Designing a minibinder for a Rhizoctonia solani DUF6593 protein

A loop phenylalanine, cradled between two binder helices, marks this site on the DUF6593 domain-containing protein of Rhizoctonia solani. Every structure and outcome here reflects a computed view of the interface, not a laboratory measurement.

Target sequence: MSHETQVMTTYTYTLSRGSPTNTVLNGPPGTAEYVISTPFRLGGTQTTITQEGRVIATIQWNVFKKDTVTIDDRTSTVKEAFPKMKLLSTSRTYTTLNGERFKWKGTNKLCCISVETHNTLAMYERAIFSRVRKKPHVLTISPIADYLVEVLIVTWVIAERKARSRRRSGGVVIVGARRNRINNAA

Starting 91-residue binder: FYELLKSFIDELAEIDPQFAQQFKIFNDQAWAEYLEVTGVKSLSEVSDAELKKAFIKILEKFEDFFLDEDQQPHYEEHLSLFNRFKELAAQ

Predicted starting complex, target first:
């Protein structure tokens, strides 16, 4: 059997809620807590990510205007901060200050991969609540990416929200094949 | 269009009045955003078809943010309602 299982749990964050925009990330004892909040008083359209009470990022979600993200008092659109590598790509890349690039992939299970090394930097797995198995929402960050925890959390929030949209729209698109009856009725 | 919006809000309020209030705030902000982006001075100047297209987008975005399977006690009812009104608006 594999001998490496312990390395994968160094930065395991359990989510208090399944929402990427309203949850608390609880890591190992002694590690910083991250609170992700989207208060109703602003129509629920601004997400603030705090580390131990300090704001590390703010995301403004819009309907008709472009979404924006603010990190270190610098605001850019989500598209500018996380551009697509290719026109037809469904994944977006983030470039660190040192020029290292990573991207989030997937829909039901998210995986963050270094563009240069192909190493897995982080993984997000949604909760499972079945009579056979119960597993909480978990964001796991690889020890090799421990210097990127803050930016991985910020980019995960964006990626997971977009993945939720794809899962719901993908269900509509897949159900859209079932929805052929609507097109036929037209 | 305005009758469709009113009907949606009324039905949402029957399921969860607090959630309906959240939608009203979101919806008002989204329409202000629409006017800003399009440069249109008043929604009365926008065709019924274009209002319905914009409304569908508002519903989709609201769902993405606030309709969470893990956290909604009325998830199935909300989902059914949102899907029905998106279809009505597409007609």
């Amino acid at each position: 059997m594999s001998h490496e299982t312990q390395v994968m749990t160094t930065y395991t964050y359990t989510l208090s809620r399944g929402s990427p925009t309203n949850t608390v990330l609880n890591g190992p004892p002694g590690t910083a807590e991250y609170v992700i909040s989207t208060p109703f008083r602003l129509g629920g359209t601004q997400t603030t990510i705090t580390q131990e009470g300090r704001v590390i990022a703010t995301i403004q979600w819009n309907v008709f205007k472009k979404d924006t993200v603010t990190i270190d008092d610098r605001t850019s659109t989500v598209k500018e901060a996380f551009p697509k590598m290719k026109l037809l790509s469904t994944s977006r890349t983030y470039t660190t200050l040192n020029g290292e690039r990573f991207k989030w992939k997937g829909t039901n299970k998210l995986c963050c991969i270094s563009v240069e090394t192909h190493n897995t930097l982080a993984m997000y797995e949604r909760a499972i609540f079945s009579r056979v198995r119960k597993k909480p929402h978990v964001l796991t960050i690889s020890p090799i990416a421990d210097y990127l925890v803050e930016v991985l959390i910020v980019t995960w929030v964006i990626a997971e929200r977009k993945a939720r949209s794809r899962r719901r729209s993908g269900g509509v698109v897949i159900v859209g094949a079932r929805r052929n009856r609507i097109n036929n009725a037209a | 269009f305005y009758e469709l919006l009113k009907s949606f809000i009324d039905e949402l309020a029957e399921i969860d009045p607090q959630f309906a209030q959240q939608f009203k705030i979101f919806n008002d902000q989204a329409w202000a955003e629409y006017l800003e982006v399009t440069g249109v001075k008043s929604l009365s100047e926008v065709s019924d078809a274009e209002l319905k297209k914009a409304f569908i987008k508002i519903l989709e975005k609201f769902e993405d943010f606030f309709l969470d399977e893990d956290q909604q006690p009325h998830y199935e009812e909300h989902l059914s309602l949102f899907n029905r009104f998106k279809e009505l608006a597409a007609q």

Binder helices 2 and 3 hold that residue, target Phe64, while helix 3 and the following loop meet an arginine-rich target helix. Each candidate is made from and compared with the incumbent, the best design so far. All substitutions are in the binder.

1. Is the candidate with D64Q and K86N predicted to bind more tightly or more loosely? Result: Neither; about as well. Binder Gln64 keeps the hydrogen bond to target Ser165 but loses the salt bridge to Arg168. The pose shifts, and binder Asp68 loses its bridge to target Arg164. Binder position 86 makes no lasting contact either way.

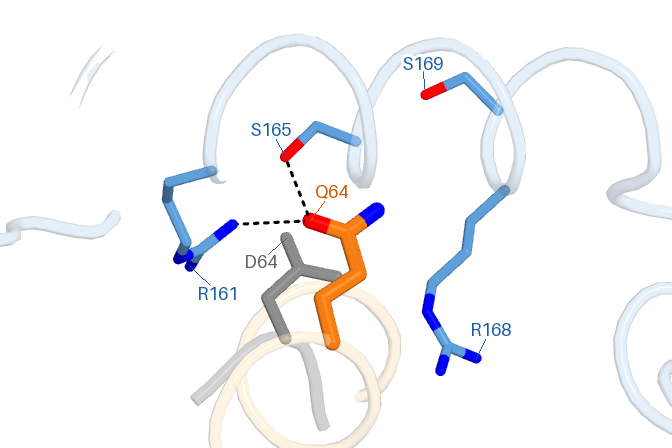
D64Q, with the old side chain gray, the new one orange, and target Arg161, Ser165, Arg168 and Ser169 blue. Here and below, any dashes link polar atoms that lie close in one sampled model; only those that persist from model to model count as bonds in the text.

2. What would you expect E33D to do to binding strength? Result: Probably nothing, as modelled. Binder Glu33 hydrogen-bonds to the backbone of target Val63, Phe64 and Lys65. The shorter aspartate loses those bonds but forms a salt bridge with Lys65, which may compensate.

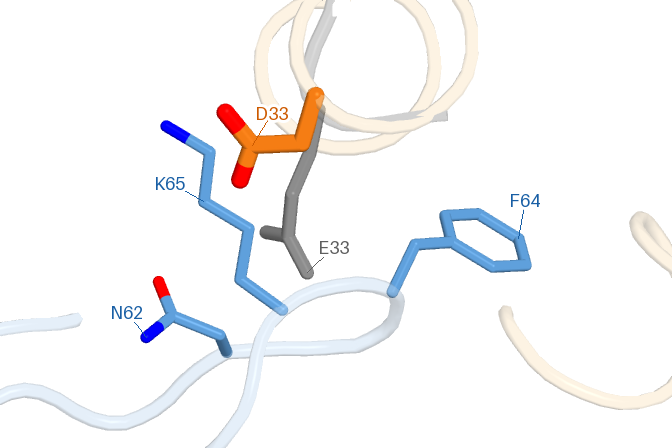
E33D near target Asn62, Phe64 and Lys65, with the old binder superimposed on the new pose.

3. True or false: Q71R would favor binding. Result: False; predicted binding is about the same. Binder Gln71 rests against target Arg17, whereas arginine gives up that packing and brings like charges together, apparently at little cost.

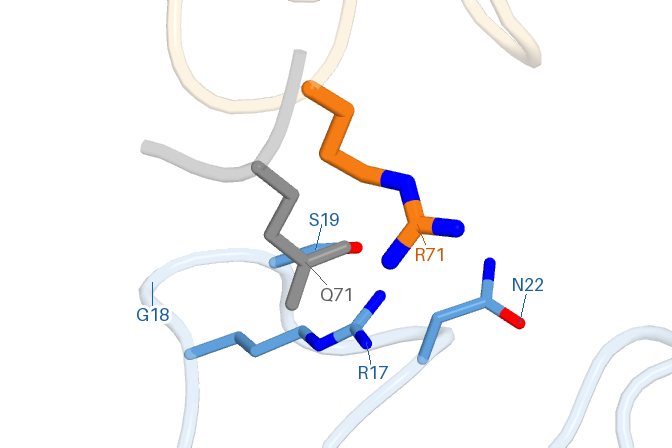
Q71R beside target Arg17, Gly18, Ser19 and Asn22.

4. In what direction, if any, would E60Y move binding? Result: None; the prediction stays put. Neither glutamate nor tyrosine at this helix 3 position engages the target consistently, which probably explains the indifference.

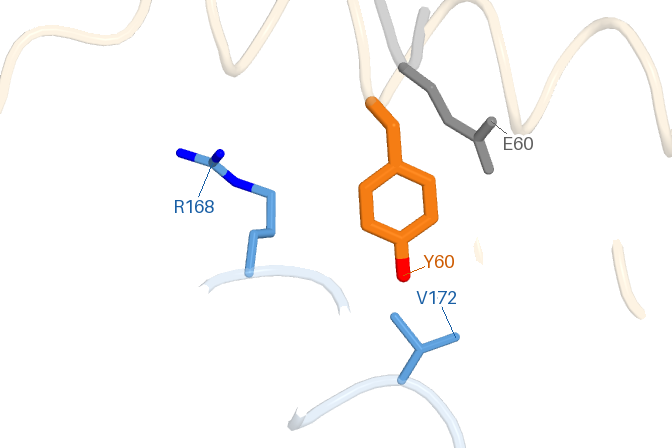
E60Y with target Arg168 and Val172.

5. Does D64W damage binding? Result: It doesn't; predicted binding is stable. Binder Asp64's hydrogen bond to target Ser165 and salt bridge to Arg168 give way to tryptophan lying against Arg161 and Ser165. Packing may offset the lost polar contacts.

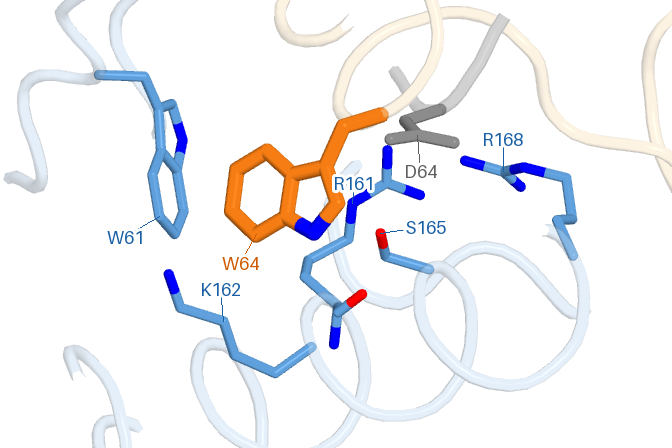
D64W among target Trp61, Arg161, Ser165 and Arg168.

6. Would I58R with F65K make binding tighter or looser? Result: Far looser, by prediction. In the incumbent, binder Ile58 touches target Phe64, and binder Phe65 touches target Trp61 and Arg161. The candidate cannot be placed reliably, so its contacts are unknown. Burying charges at these hydrophobic positions is a plausible cause, but neither substitution can be blamed alone.

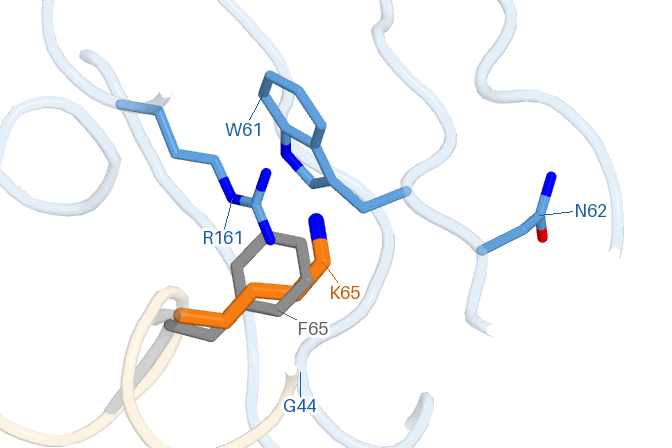
F65K, superimposed on the earlier design's pose, near target Gly44, Trp61, Asn62 and Arg161.

7. What, if anything, should E33Q do to binding? Result: Probably nothing, the prediction suggests. Glutamine keeps glutamate's hydrogen bonds to the backbone of target Val63 and Phe64, loses that to Lys65 and adds one to Asn62. A negative charge seems dispensable here.

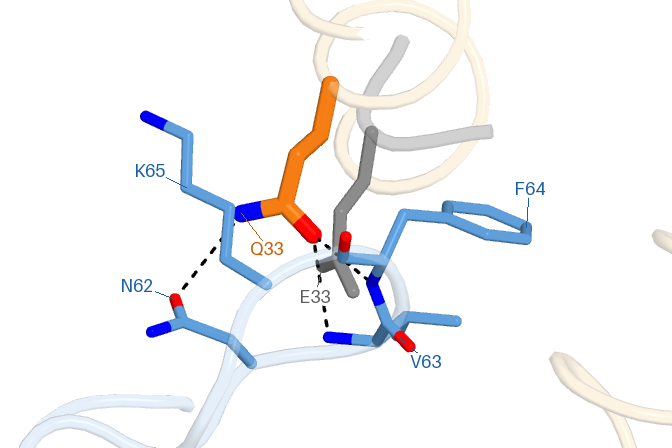
E33Q beside target Asn62, Val63, Phe64 and Lys65.

8. True or false: F65V would favor binding. Result: True, as predicted, and this candidate replaces the starting design as incumbent. Valine keeps phenylalanine's contact with target Trp61, leaves Arg161 and hydrogen-bonds through its backbone to Thr21. Binder Lys61 now reaches target Trp61, and binder Asp64 pairs with target Arg161. The smaller side chain may let helix 3 settle better.

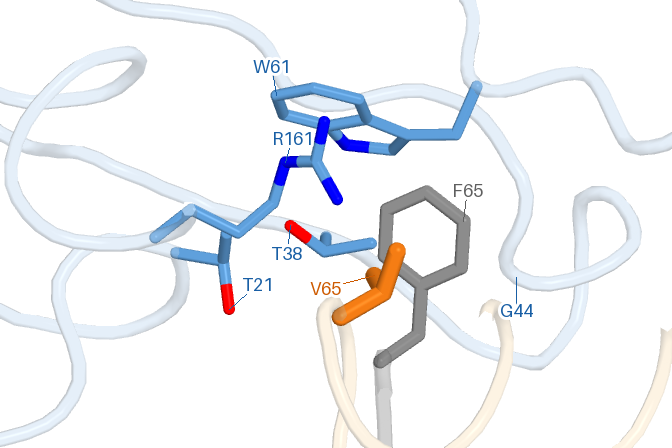
F65V among target Thr21, Thr38, Trp61 and Arg161.

9. Which way, if any, would K61Q move binding? Result: Downward, in the prediction. Binder Lys61 lies against target Trp61 and forms a salt bridge with Asp67. Glutamine loses both, although it hydrogen-bonds to target Arg161, and binder Val65 also parts from Trp61. Lysine's reach and charge appear to outweigh any repulsion from Arg161.

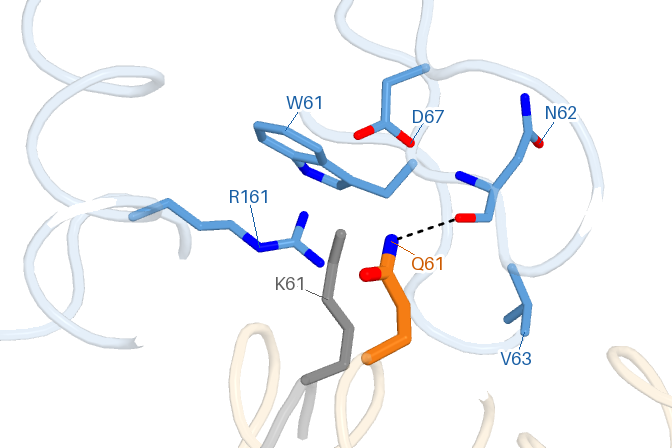
K61Q with target Trp61, Asn62, Asp67 and Arg161.

10. Does V65L harm binding? Result: It doesn't; modelled binding holds steady. Like valine, leucine touches target Trp61 and makes the backbone hydrogen bond to Thr21, suggesting room for a slightly larger aliphatic group.

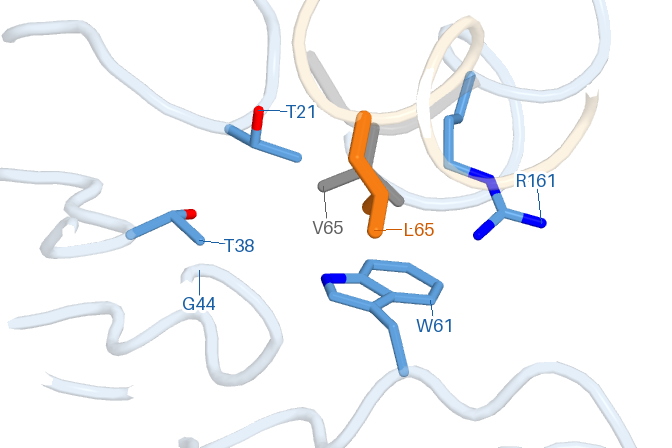
V65L among target Thr21, Thr38, Trp61 and Arg161.

11. Is the E63L candidate expected to bind more tightly or more loosely? Result: More tightly, by prediction, and it becomes the incumbent. Leucine retains glutamate's packing against target Arg168 without the salt bridge. Binder Gln29 gains contact with target Gly44, while binder Phe66 moves from Gly44 to Thr45. These contacts do not clearly explain the gain.

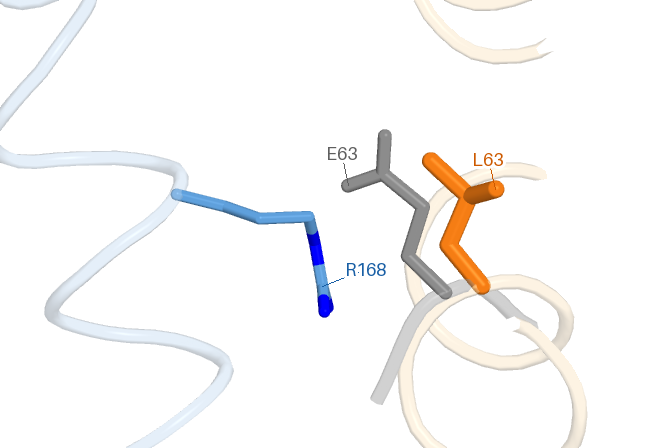
E63L beside target Arg168.

12. What would you expect F66H with Q71E to do to binding? Result: Strengthen it, as modelled; both are carried forward. Binder His66 keeps phenylalanine's contacts with target Thr38 and Phe40 and adds a hydrogen bond to the Gly44 backbone. Where binder Gln71 only grazes target Ser16 and Arg17, glutamate settles against Arg17 and Gly18, hydrogen-bonding to the latter's backbone. Either substitution or both may contribute.

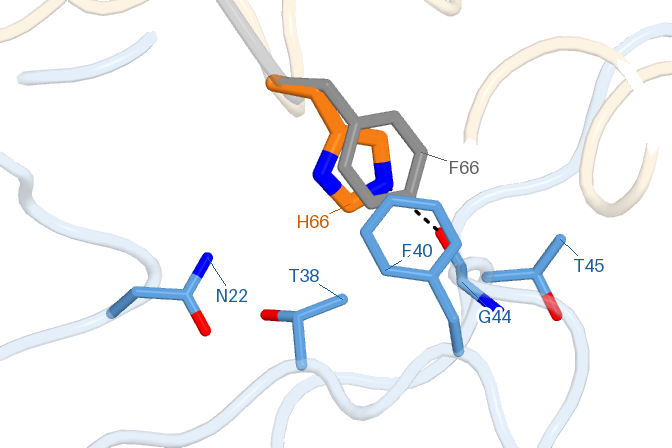
F66H among target Thr38, Phe40, Gly44 and Thr45.

13. True or false: Q22K would favor binding. Result: False; predicted binding is essentially unaffected. Glutamine and lysine both lean on target Phe40, probably through their methylene groups, so the tip may matter little.

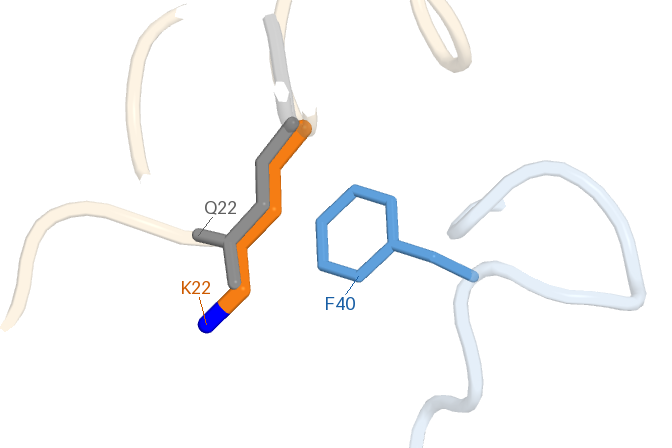
Q22K beside target Phe40.

14. In what direction, if any, would V65F move binding? Result: Sharply downward, by prediction. The restored phenylalanine touches target Trp61 and Arg161 but loses valine's backbone hydrogen bond to Thr21. Binder Ile25, Phe26 and Gln29 also lose contacts along target Gly43 to Thr45. The ring's bulk probably disturbs the fit well beyond its own position.

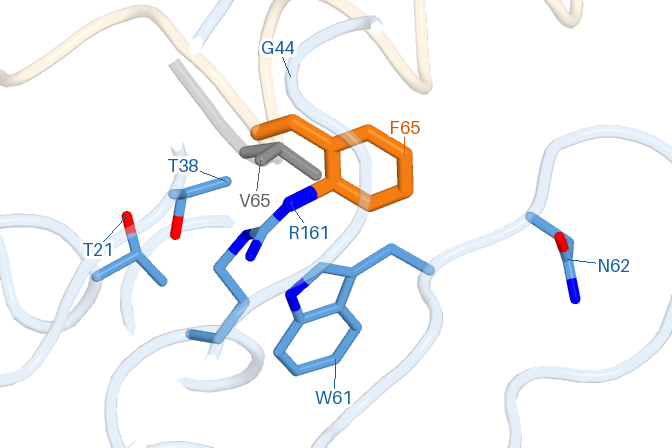
V65F among target Thr21, Gly44, Trp61 and Arg161.

15. Does E71S damage binding? Result: It doesn't; computed binding is stable. Serine only brushes target Arg17 and Gly18 and lacks glutamate's hydrogen bond to the Gly18 backbone. That bond thus seems dispensable, hinting that binder His66 matters more in candidate 12, although F66H is not tested alone.

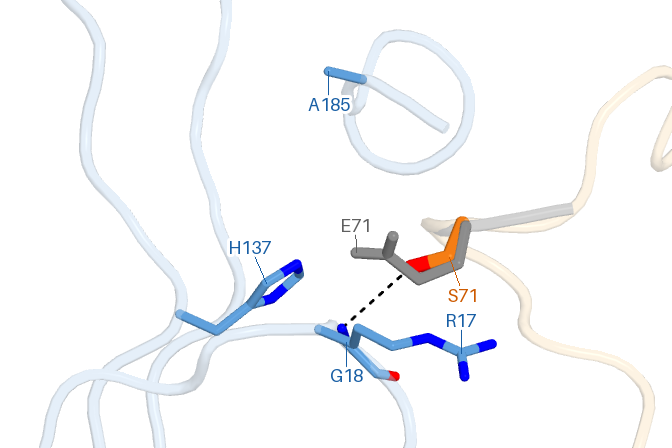
E71S near target Arg17, Gly18 and His137.

16. Would K61F make binding tighter or looser? Result: Looser, according to the prediction. Phenylalanine preserves lysine's packing against target Trp61, Asn62 and Val63, but cannot form the salt bridge to Asp67 or the hydrogen bond to the Asn62 backbone. Since K61Q also loses the bridge, that is a likely common cause.

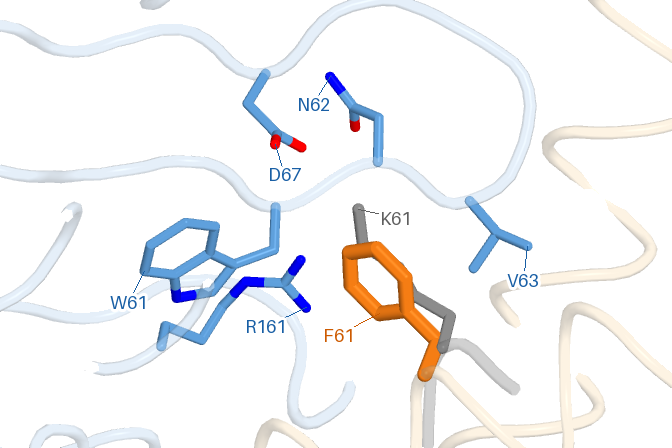
K61F with target Trp61, Asn62, Val63 and Asp67.

17. What, if anything, should I25L do to binding? Result: Probably nothing, as computed. Leucine keeps isoleucine's contact with target Phe40 but not with Gly43, and binder Phe26 parts from target Gly44. These small packing losses appear tolerable.

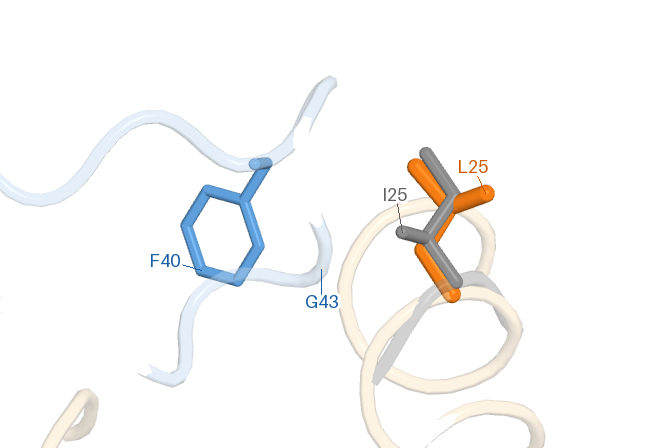
I25L beside target Phe40 and Gly43.

18. True or false: Y34D would favor binding. Result: False; it is predicted to disfavor binding. Both residues touch target Phe64, but a small charged group is probably a poorer partner for that ring than tyrosine. Farther away, binder Asp68 loses its hydrogen bond to target Ser19, and binder Asp70 its salt bridge to target Arg126.

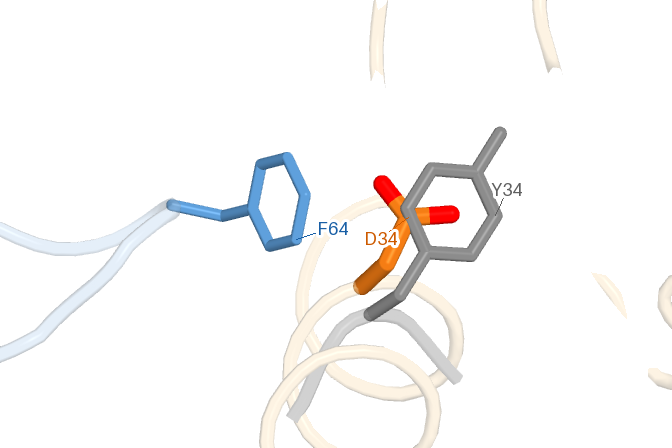
Y34D beside target Phe64.

The best design is candidate 12, which carries E63L, F65V, F66H and Q71E. It is predicted to bind far better than the start, with a confidently modelled interface.

Final sequence: FYELLKSFIDELAEIDPQFAQQFKIFNDQAWAEYLEVTGVKSLSEVSDAELKKAFIKILEKFLDVHLDEDEQPHYEEHLSLFNRFKELAAQ

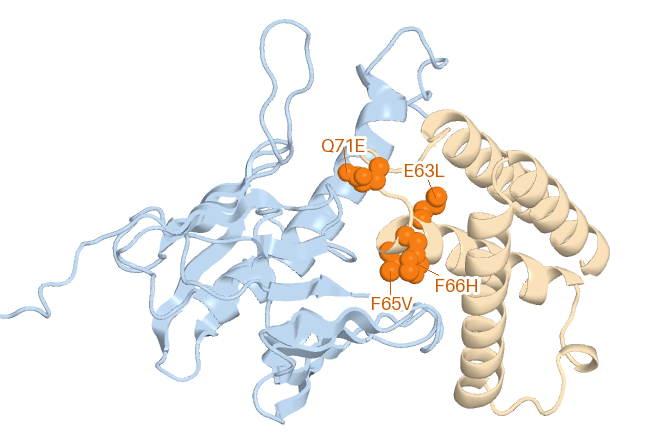
The final complex, with the target pale blue, the binder pale orange and side chains that differ from the start as orange spheres.

The predictions favor a hydrophobic cradle for target Phe64, including binder Tyr34 and Ile58, with a polar residue at binder position 33 to meet the same loop. On helix 3 they favor Lys61 paired with target Asp67, leucine over glutamate at binder position 63, and valine or leucine at binder position 65 against target Trp61. Binder His66, a ring that can also hydrogen-bond to the target backbone, probably helps. Acidic binder residues at 68 to 70 complement the target's arginines, though they are not varied directly. Binder positions 22, 25, 60, 64 and 71 tolerate the replacements tried. The predictions argue against removing the lysine at binder position 61, placing a bulky aromatic ring at 65, or introducing charge at 34, or at 58 and 65 together.